The target is the bacterial large ribosomal subunit protein bL21.

Target sequence: MYAIIETGGKQYKVSQGDVIEVELIEAKRHVTFDKVLLISEDGKPEIGTPYVKGAKVSAKVLDTGKDVKVTTFKFKHKTNYHRTIGHRQPFTRVEIEEVKHGA

Starting antibody Fv, with heavy (HC) and light (LC) chains each numbered sequentially: VH: QVQLVQSGAEVKKPGASVKVSCKAFGYTFTDYNIHWVRQAPGQGLEWVGWILSDADYANYAQKFQGRVTMTRDTSISTAYMELSRLRSDDTAVYYCARGLSQVALQSAFDYWGQGTMVTVSS VL: DIQMTQSPSSVSASVGDRVTIACRASQSVNNYLNWYQQRPGKAPQLLIYAAYFLQSGVPSRFSGSGSGTDFTLTINSLQPEDFATYYCQQGYDPHTTFGGGTKLEIK

Modelled complex:
Amino acid sequence: MYAIIETGGKQYKVSQGDVIEVELIEAKRHVTFDKVLLISEDGKPEIGTPYVKGAKVSAKVLDTGKDVKVTTFKFKHKTNYHRTIGHRQPFTRVEIEEVKHGA
Amino acid sequence: QVQLVQSGAEVKKPGASVKVSCKAFGYTFTDYNIHWVRQAPGQGLEWVGWILSDADYANYAQKFQGRVTMTRDTSISTAYMELSRLRSDDTAVYYCARGLSQVALQSAFDYWGQGTMVTVSS
Amino acid sequence: DIQMTQSPSSVSASVGDRVTIACRASQSVNNYLNWYQQRPGKAPQLLIYAAYFLQSGVPSRFSGSGSGTDFTLTINSLQPEDFATYYCQQGYDPHTTFGGGTKLEIK
């Protein structure tokens, strides 16, 4: 099961357990993404118009900063994490905790 | 090893439709979205839109809204772009390209098809 | 839409030269600026993503810099295979856009 979320004007494909870096958000420990464009479960998508009503994605805030930003990646498929040098854009790093249907 | 292979050149009359295919090799097709970009002779690159590879969910450039339809068949790892009500100024090479990120849908395009020439003439 | 303006539109240079190509966005795109090389008769190829990072297989003579609205592609010590057209592309907005291109010709 995955969702497409919109935050900071960008769109992200996310599943439970993913670690992603998004545009900086004002959150301390947890964030809820309620702009959910799509949820797909077992190849069966529920598509929003523009947002899936009542759907939300909860996440744990891992880090915020300006030092380094990497291209967003799925943490489950990576054996080594390498920081990318020279990037100075603000970001928030989150771990996806739950993708929840609207109904 | 990643490769996108497109269908052959097409010659069409004004008012017709064209459907271009883009077959993916060397990666899990459903992990990345597919973008379409065109280039008129002697001109720059113009983004047409993108589609998710595993759902009927697409985003089209405003210029093409209402004339373009993007689809896919996951069983054969193939994306399609159909452009209707063709005009002479639709004459271009049409490229498919893979989005770099498995996560961010707005991204760079890391692998490109060879291009499909579509000529619209009377 | 975010307009991307490249300059110069063309440049003549010799093998071994250093060349700098500029790209300006009409509004901030943060670091979501990508560079492509297109050789005559070929599909574009990704050179640089996120303003700075070389795509796999791209020679280290290519580098990118900038953020926000002003970006630069630099080619140190031009090689014969570098004579091509270069495009910038912003991947910030859902409606992505390309610059008009810079044609690099042999002198």

All structures and outcomes here are computed rather than measured, with each effect judged by comparing predicted interfaces.

What happens when HC Q102->P and HC A104->L enter CDR-H3 together? The variant outperforms the start in silico and becomes the incumbent, the design on which the next step builds. HC A104 rested against target Y12, and the longer leucine reaches target K10 too, plausibly covering the greasy stem of that lysine. HC position 102 stays peripheral. Elsewhere, LC F53 and Y92 gain packing and LC N30 loses a hydrogen bond, and neither mutation can be credited alone.

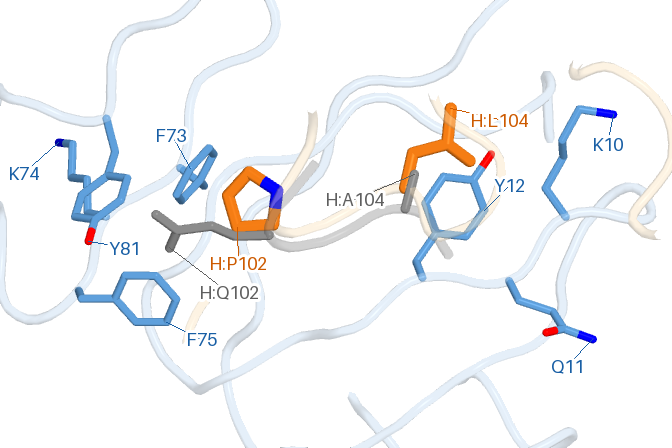
HC Q102->P and A104->L near target K10, Y12 and Y81, with old side chains gray, new ones orange and target residues blue. Dashes in these pictures mark polar contacts in a single prediction; the text counts only contacts that most of the models share.

How do HC L104->W and HC L105->P fare in the same loop? They are predicted to be very harmful, and the incumbent stays. The leucines covered target I4, K10, Q11 and Y12, and the variant cannot be placed reliably. Proline lacks an amide hydrogen and may disrupt the backbone bond between HC L105 and target Q11, while tryptophan may be too bulky.

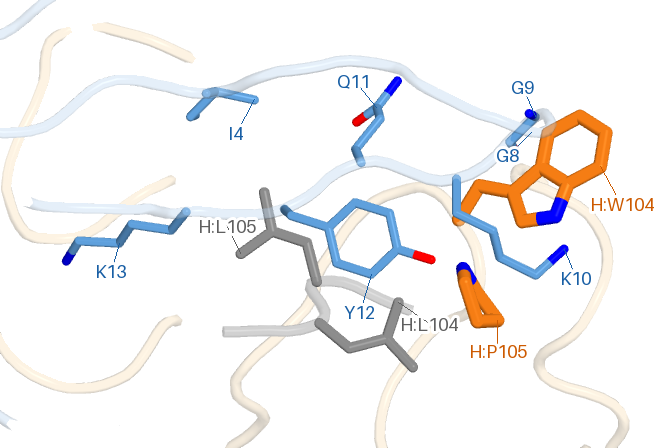
HC L104->W and L105->P on the earlier pose, near target I4, K10, Q11 and Y12.

What does HC V103->I, one extra carbon in CDR-H3, do on its own? It underperforms badly in silico and is dropped. Isoleucine keeps valine's contact with target Y12 and its backbone bond to K13, but loses I20. The antibody shifts, and LC F53 leaves target G86. In this design, the larger side chain may not fit without moving its neighbors.

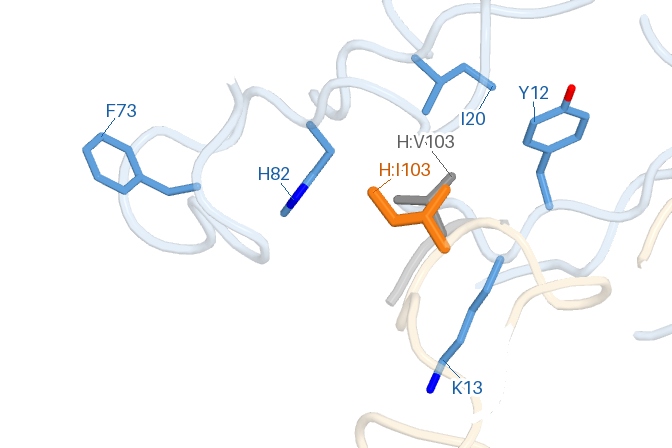
HC V103->I beside target Y12, K13 and I20.

And HC S101->Y in CDR-H3, with LC N30->Y in CDR-L1? By the model, this variant is far less likely to bind, so it is set aside. The serine only grazed target I85, while the asparagine lay against target Q89. No dependable arrangement emerges for the variant; crowding by either new ring is one possibility.

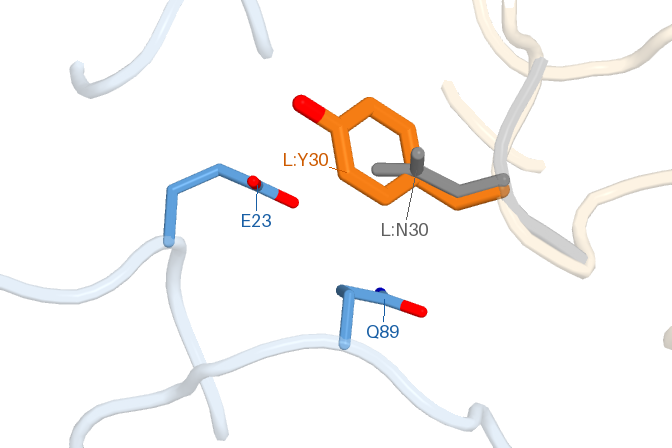
LC N30->Y on the earlier pose, near target E23 and Q89.

What follows from HC D31->L and LC N31->Q, in each chain's first CDR? Predicted binding is much weaker, and the incumbent holds. HC D31 hydrogen-bonded to target Y81, which a leucine side chain cannot do, and LC N31 sat against target H87. The new complex is too uncertain to show which change matters.

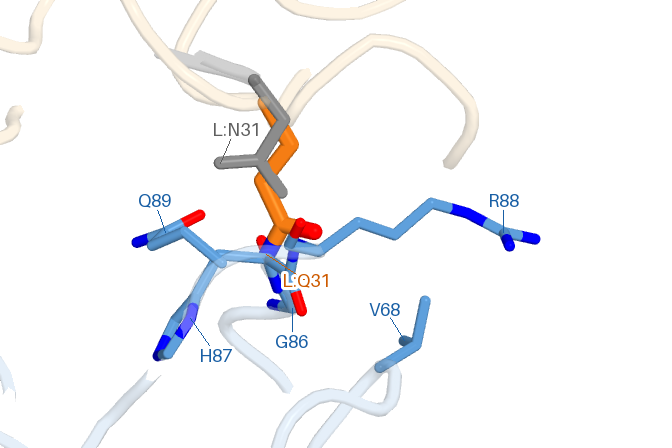
LC N31->Q on the earlier pose, near target H87, R88 and Q89.

How does HC A55->V in CDR-H2 compare? It is predicted to be helpful and is carried forward. Alanine touched target P45, whereas valine spans both P45 and G43. Since this mutation comes alone, the gain belongs to it, probably because the small branched side chain covers more surface without crowding.

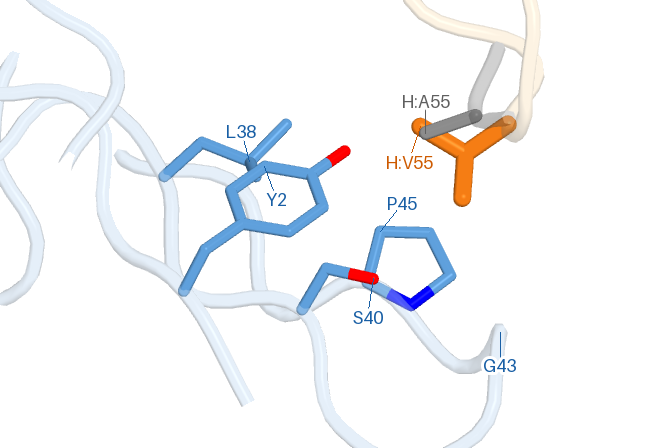
HC A55->V beside target S40, G43 and P45.

What about HC D54->K in CDR-H2 with HC Q106->H in CDR-H3? The pair strongly underperforms in silico and is discarded. HC D54 both leaned on and hydrogen-bonded to target Y2, while HC Q106 touched target K10 and bonded to the backbone of Q11. The variant has no trustworthy placement. Reversing a charge or replacing a flexible amide with a ring could each upset these polar contacts.

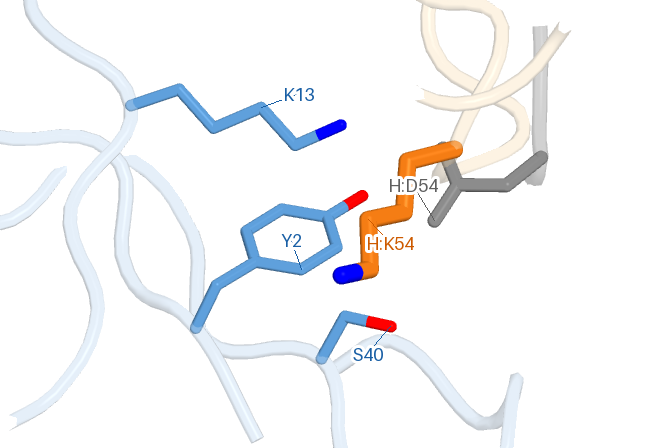
HC D54->K on the earlier pose, near target Y2, K13 and S40.

What if that position keeps its charge, with HC D54->E alone? This is predicted to be very harmful as well, and aspartate stays. The model finds no convincing complex. Glutamate is just one methylene longer, which suggests that the hydrogen bond to target Y2 depends on exact reach and that negative charge is not enough.

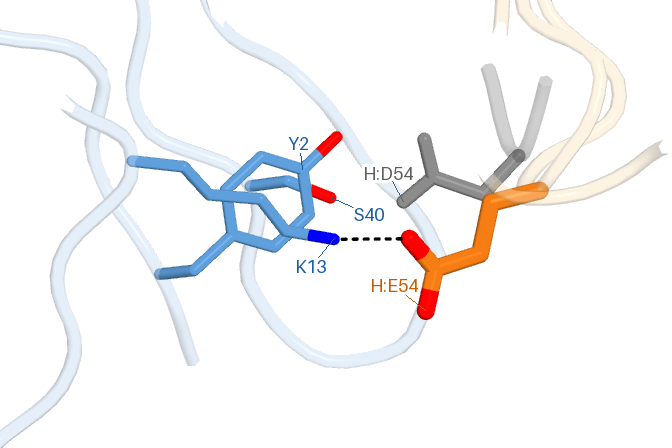
HC D54->E near target Y2, K13 and S40.

Where do LC F53->Y in CDR-L2 and LC G91->Q in CDR-L3 lead? The variant is predicted to bind more tightly and becomes the incumbent. At this step, neither ring at LC position 53 holds a lasting contact, and LC position 91 only brushes target K10 before and after. Both mutations add polar groups, but the contacts do not explain the gain.

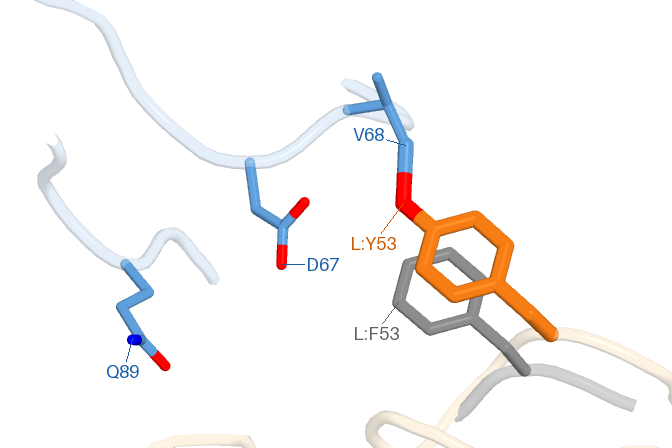
LC F53->Y with target D67, V68 and Q89.

How does HC D31->S in CDR-H1 combine with HC D54->K? Modelled binding is far weaker, and neither is kept. The serine gains a backbone hydrogen bond to target K13, which HC D31 only skimmed, but the lysine gives up the bond and packing with target Y2. The antibody moves, costing HC T30 its bond to target K13 and LC N31 its contact with target Q89. As with the other replacements of HC D54, disturbing the grip on Y2 is a likely cause.

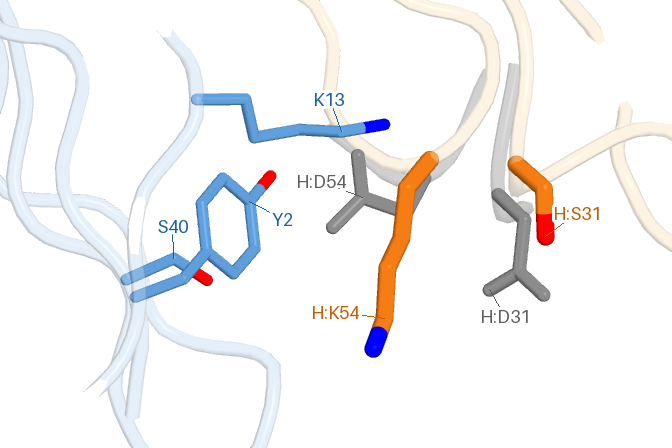
HC D31->S and D54->K near target Y2, K13 and S40.

What comes of HC D31->K with LC P94->R in CDR-L3? Together they are predicted to be harmless but no better, so the incumbent remains. HC position 31 still hardly meets target K13. The proline was at the fringe of target G9, whereas arginine forms a salt bridge with target E6 and lies along Q11. The cost of ordering and desolvating arginine may offset those contacts.

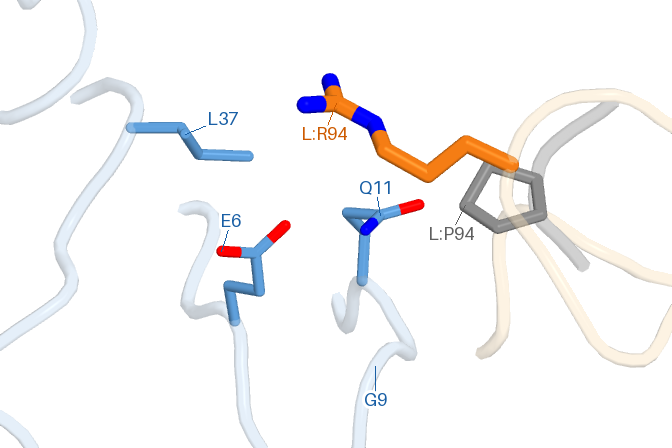
LC P94->R beside target E6, G9 and Q11.

How does HC V103->I behave alongside LC Y52->S in CDR-L2? The variant runs about level in silico and is not adopted. Isoleucine now keeps target Y12, I20 and the backbone bond to K13, although the antibody shifts. Serine loses the tyrosine's contact with target H87 and scarcely reaches R88. The earlier penalty for isoleucine therefore seems to depend on the surrounding sequence.

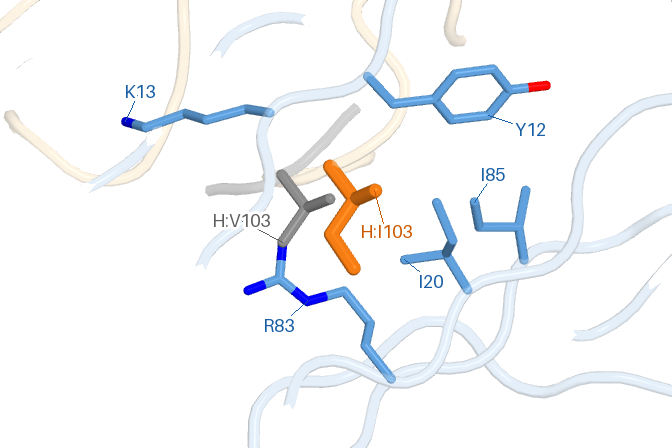
HC V103->I with target Y12, K13 and I20.

And when LC Y52->S is paired with LC P94->R? Predicted binding is about the same, leaving the incumbent in place. Arginine again engages target E6 and Q11, while serine lets go of target H87 and finds no stable partner. A gain could be cancelling a loss, but the previous two steps suggest that neither matters much.

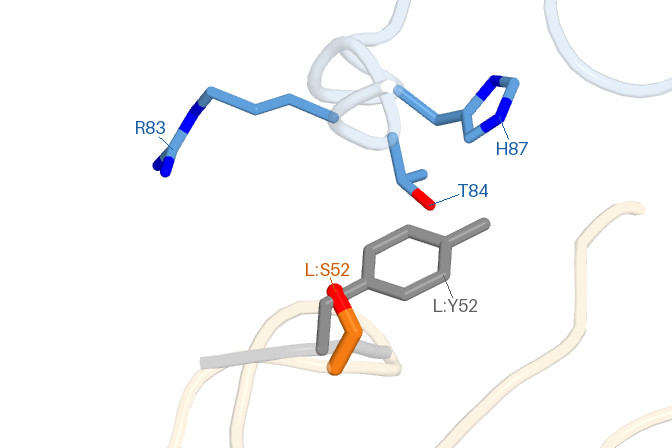
LC Y52->S near target R83, T84 and H87.

What does HC V103->I do with LC T96->S in CDR-L3? By the model, the variant is about as likely to bind as the incumbent, which stays. Isoleucine again preserves valine's contacts, including target I20, whose loss may have mattered in the third step. LC position 96 has no persistent target contact either way, and HC L104 slips off target K10 at no evident net cost.

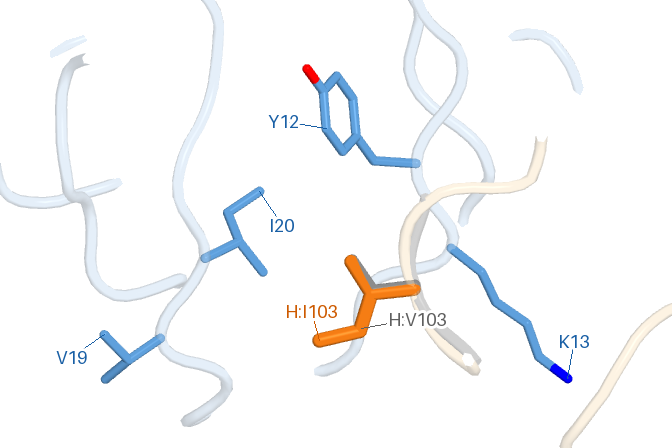
HC V103->I among target Y12, K13, V19 and I20.

How do HC L105->M and HC Q106->Y affect CDR-H3? They underperform by a wide margin in silico and are dropped. HC L105 nestled against target I4 and Q11, and HC Q106 hydrogen-bonded to both the backbone and side chain of Q11. The variant's position is unresolved. Tyrosine probably cannot copy the amide's bonds, and flexible methionine may fit less snugly than leucine.

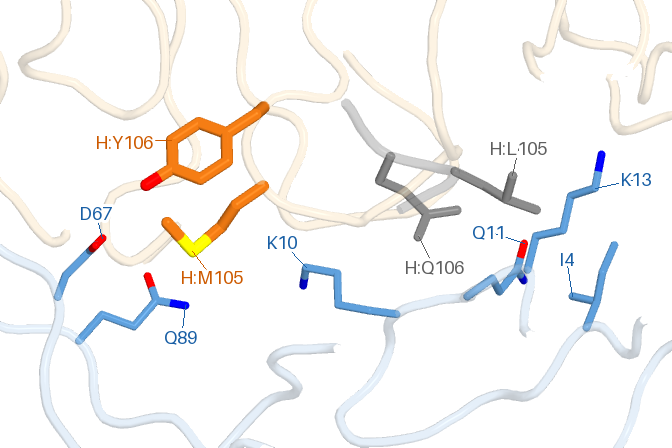
HC L105->M and Q106->Y on the earlier pose, near target I4, K10 and Q11.

What of HC Y57->I in CDR-H2 with HC L105->D? The pair is predicted to bind far more weakly and is not kept. HC Y57 covered target I4, L38 and I47, a hydrophobic patch that HC L105 shares at I4. No reliable complex is modelled, but losing the broad ring or burying a charge there could each be costly.

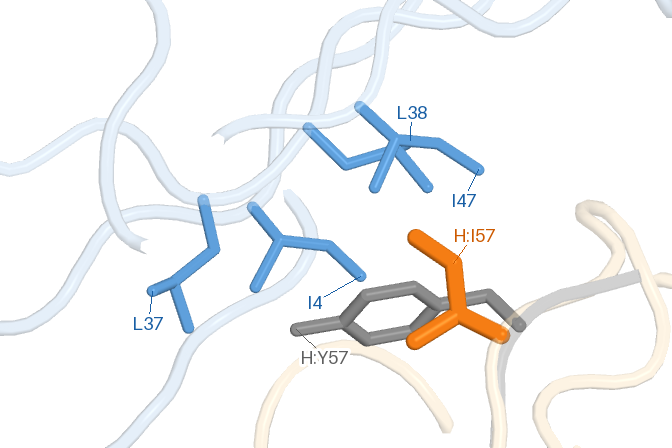
HC Y57->I on the earlier pose, near target I4, L38 and I47.

The best design overall carries HC Q102->P, A104->L and A55->V with LC F53->Y and G91->Q. It far outperforms the start in silico, and its interface is predicted with confidence.

Final sequence: VH: QVQLVQSGAEVKKPGASVKVSCKAFGYTFTDYNIHWVRQAPGQGLEWVGWILSDVDYANYAQKFQGRVTMTRDTSISTAYMELSRLRSDDTAVYYCARGLSPVLLQSAFDYWGQGTMVTVSS VL: DIQMTQSPSSVSASVGDRVTIACRASQSVNNYLNWYQQRPGKAPQLLIYAAYYLQSGVPSRFSGSGSGTDFTLTINSLQPEDFATYYCQQQYDPHTTFGGGTKLEIK

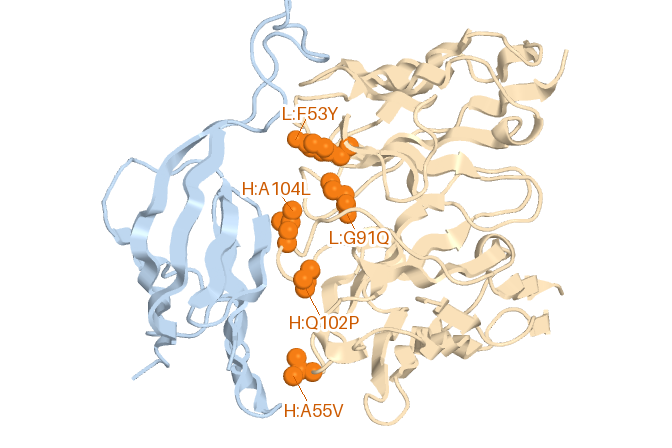
The whole final complex, with the target pale blue, the binder pale orange and side chains that differ from the start as orange spheres.

The predictions favor a CDR-H3 that bonds backbone to backbone with target Q11 and K13 while laying aliphatic side chains over the strands: HC V103 on target Y12 and I20, HC L104 on K10 and Y12, and HC L105 on I4 and Q11. HC Q106 supplies an amide for target Q11. In CDR-H2, they favor the short acid HC D54 at target Y2, the small hydrophobic HC V55 at G43 and P45, and HC L52 and aromatic Y57 over the patch of I4, L38 and I47. The light chain keeps LC Y32 at target K10 and E23, and the small amides LC N30 and N31 at Q89.

They disfavor lengthening HC D54 or reversing its charge, and isoleucine at HC position 103 appears neutral at best. Replacing HC Y57, L105 or Q106, or enlarging LC N30 or N31, also looks risky, though those mutations came only in pairs. An added salt bridge to target E6 brings no predicted advantage in the combinations tried.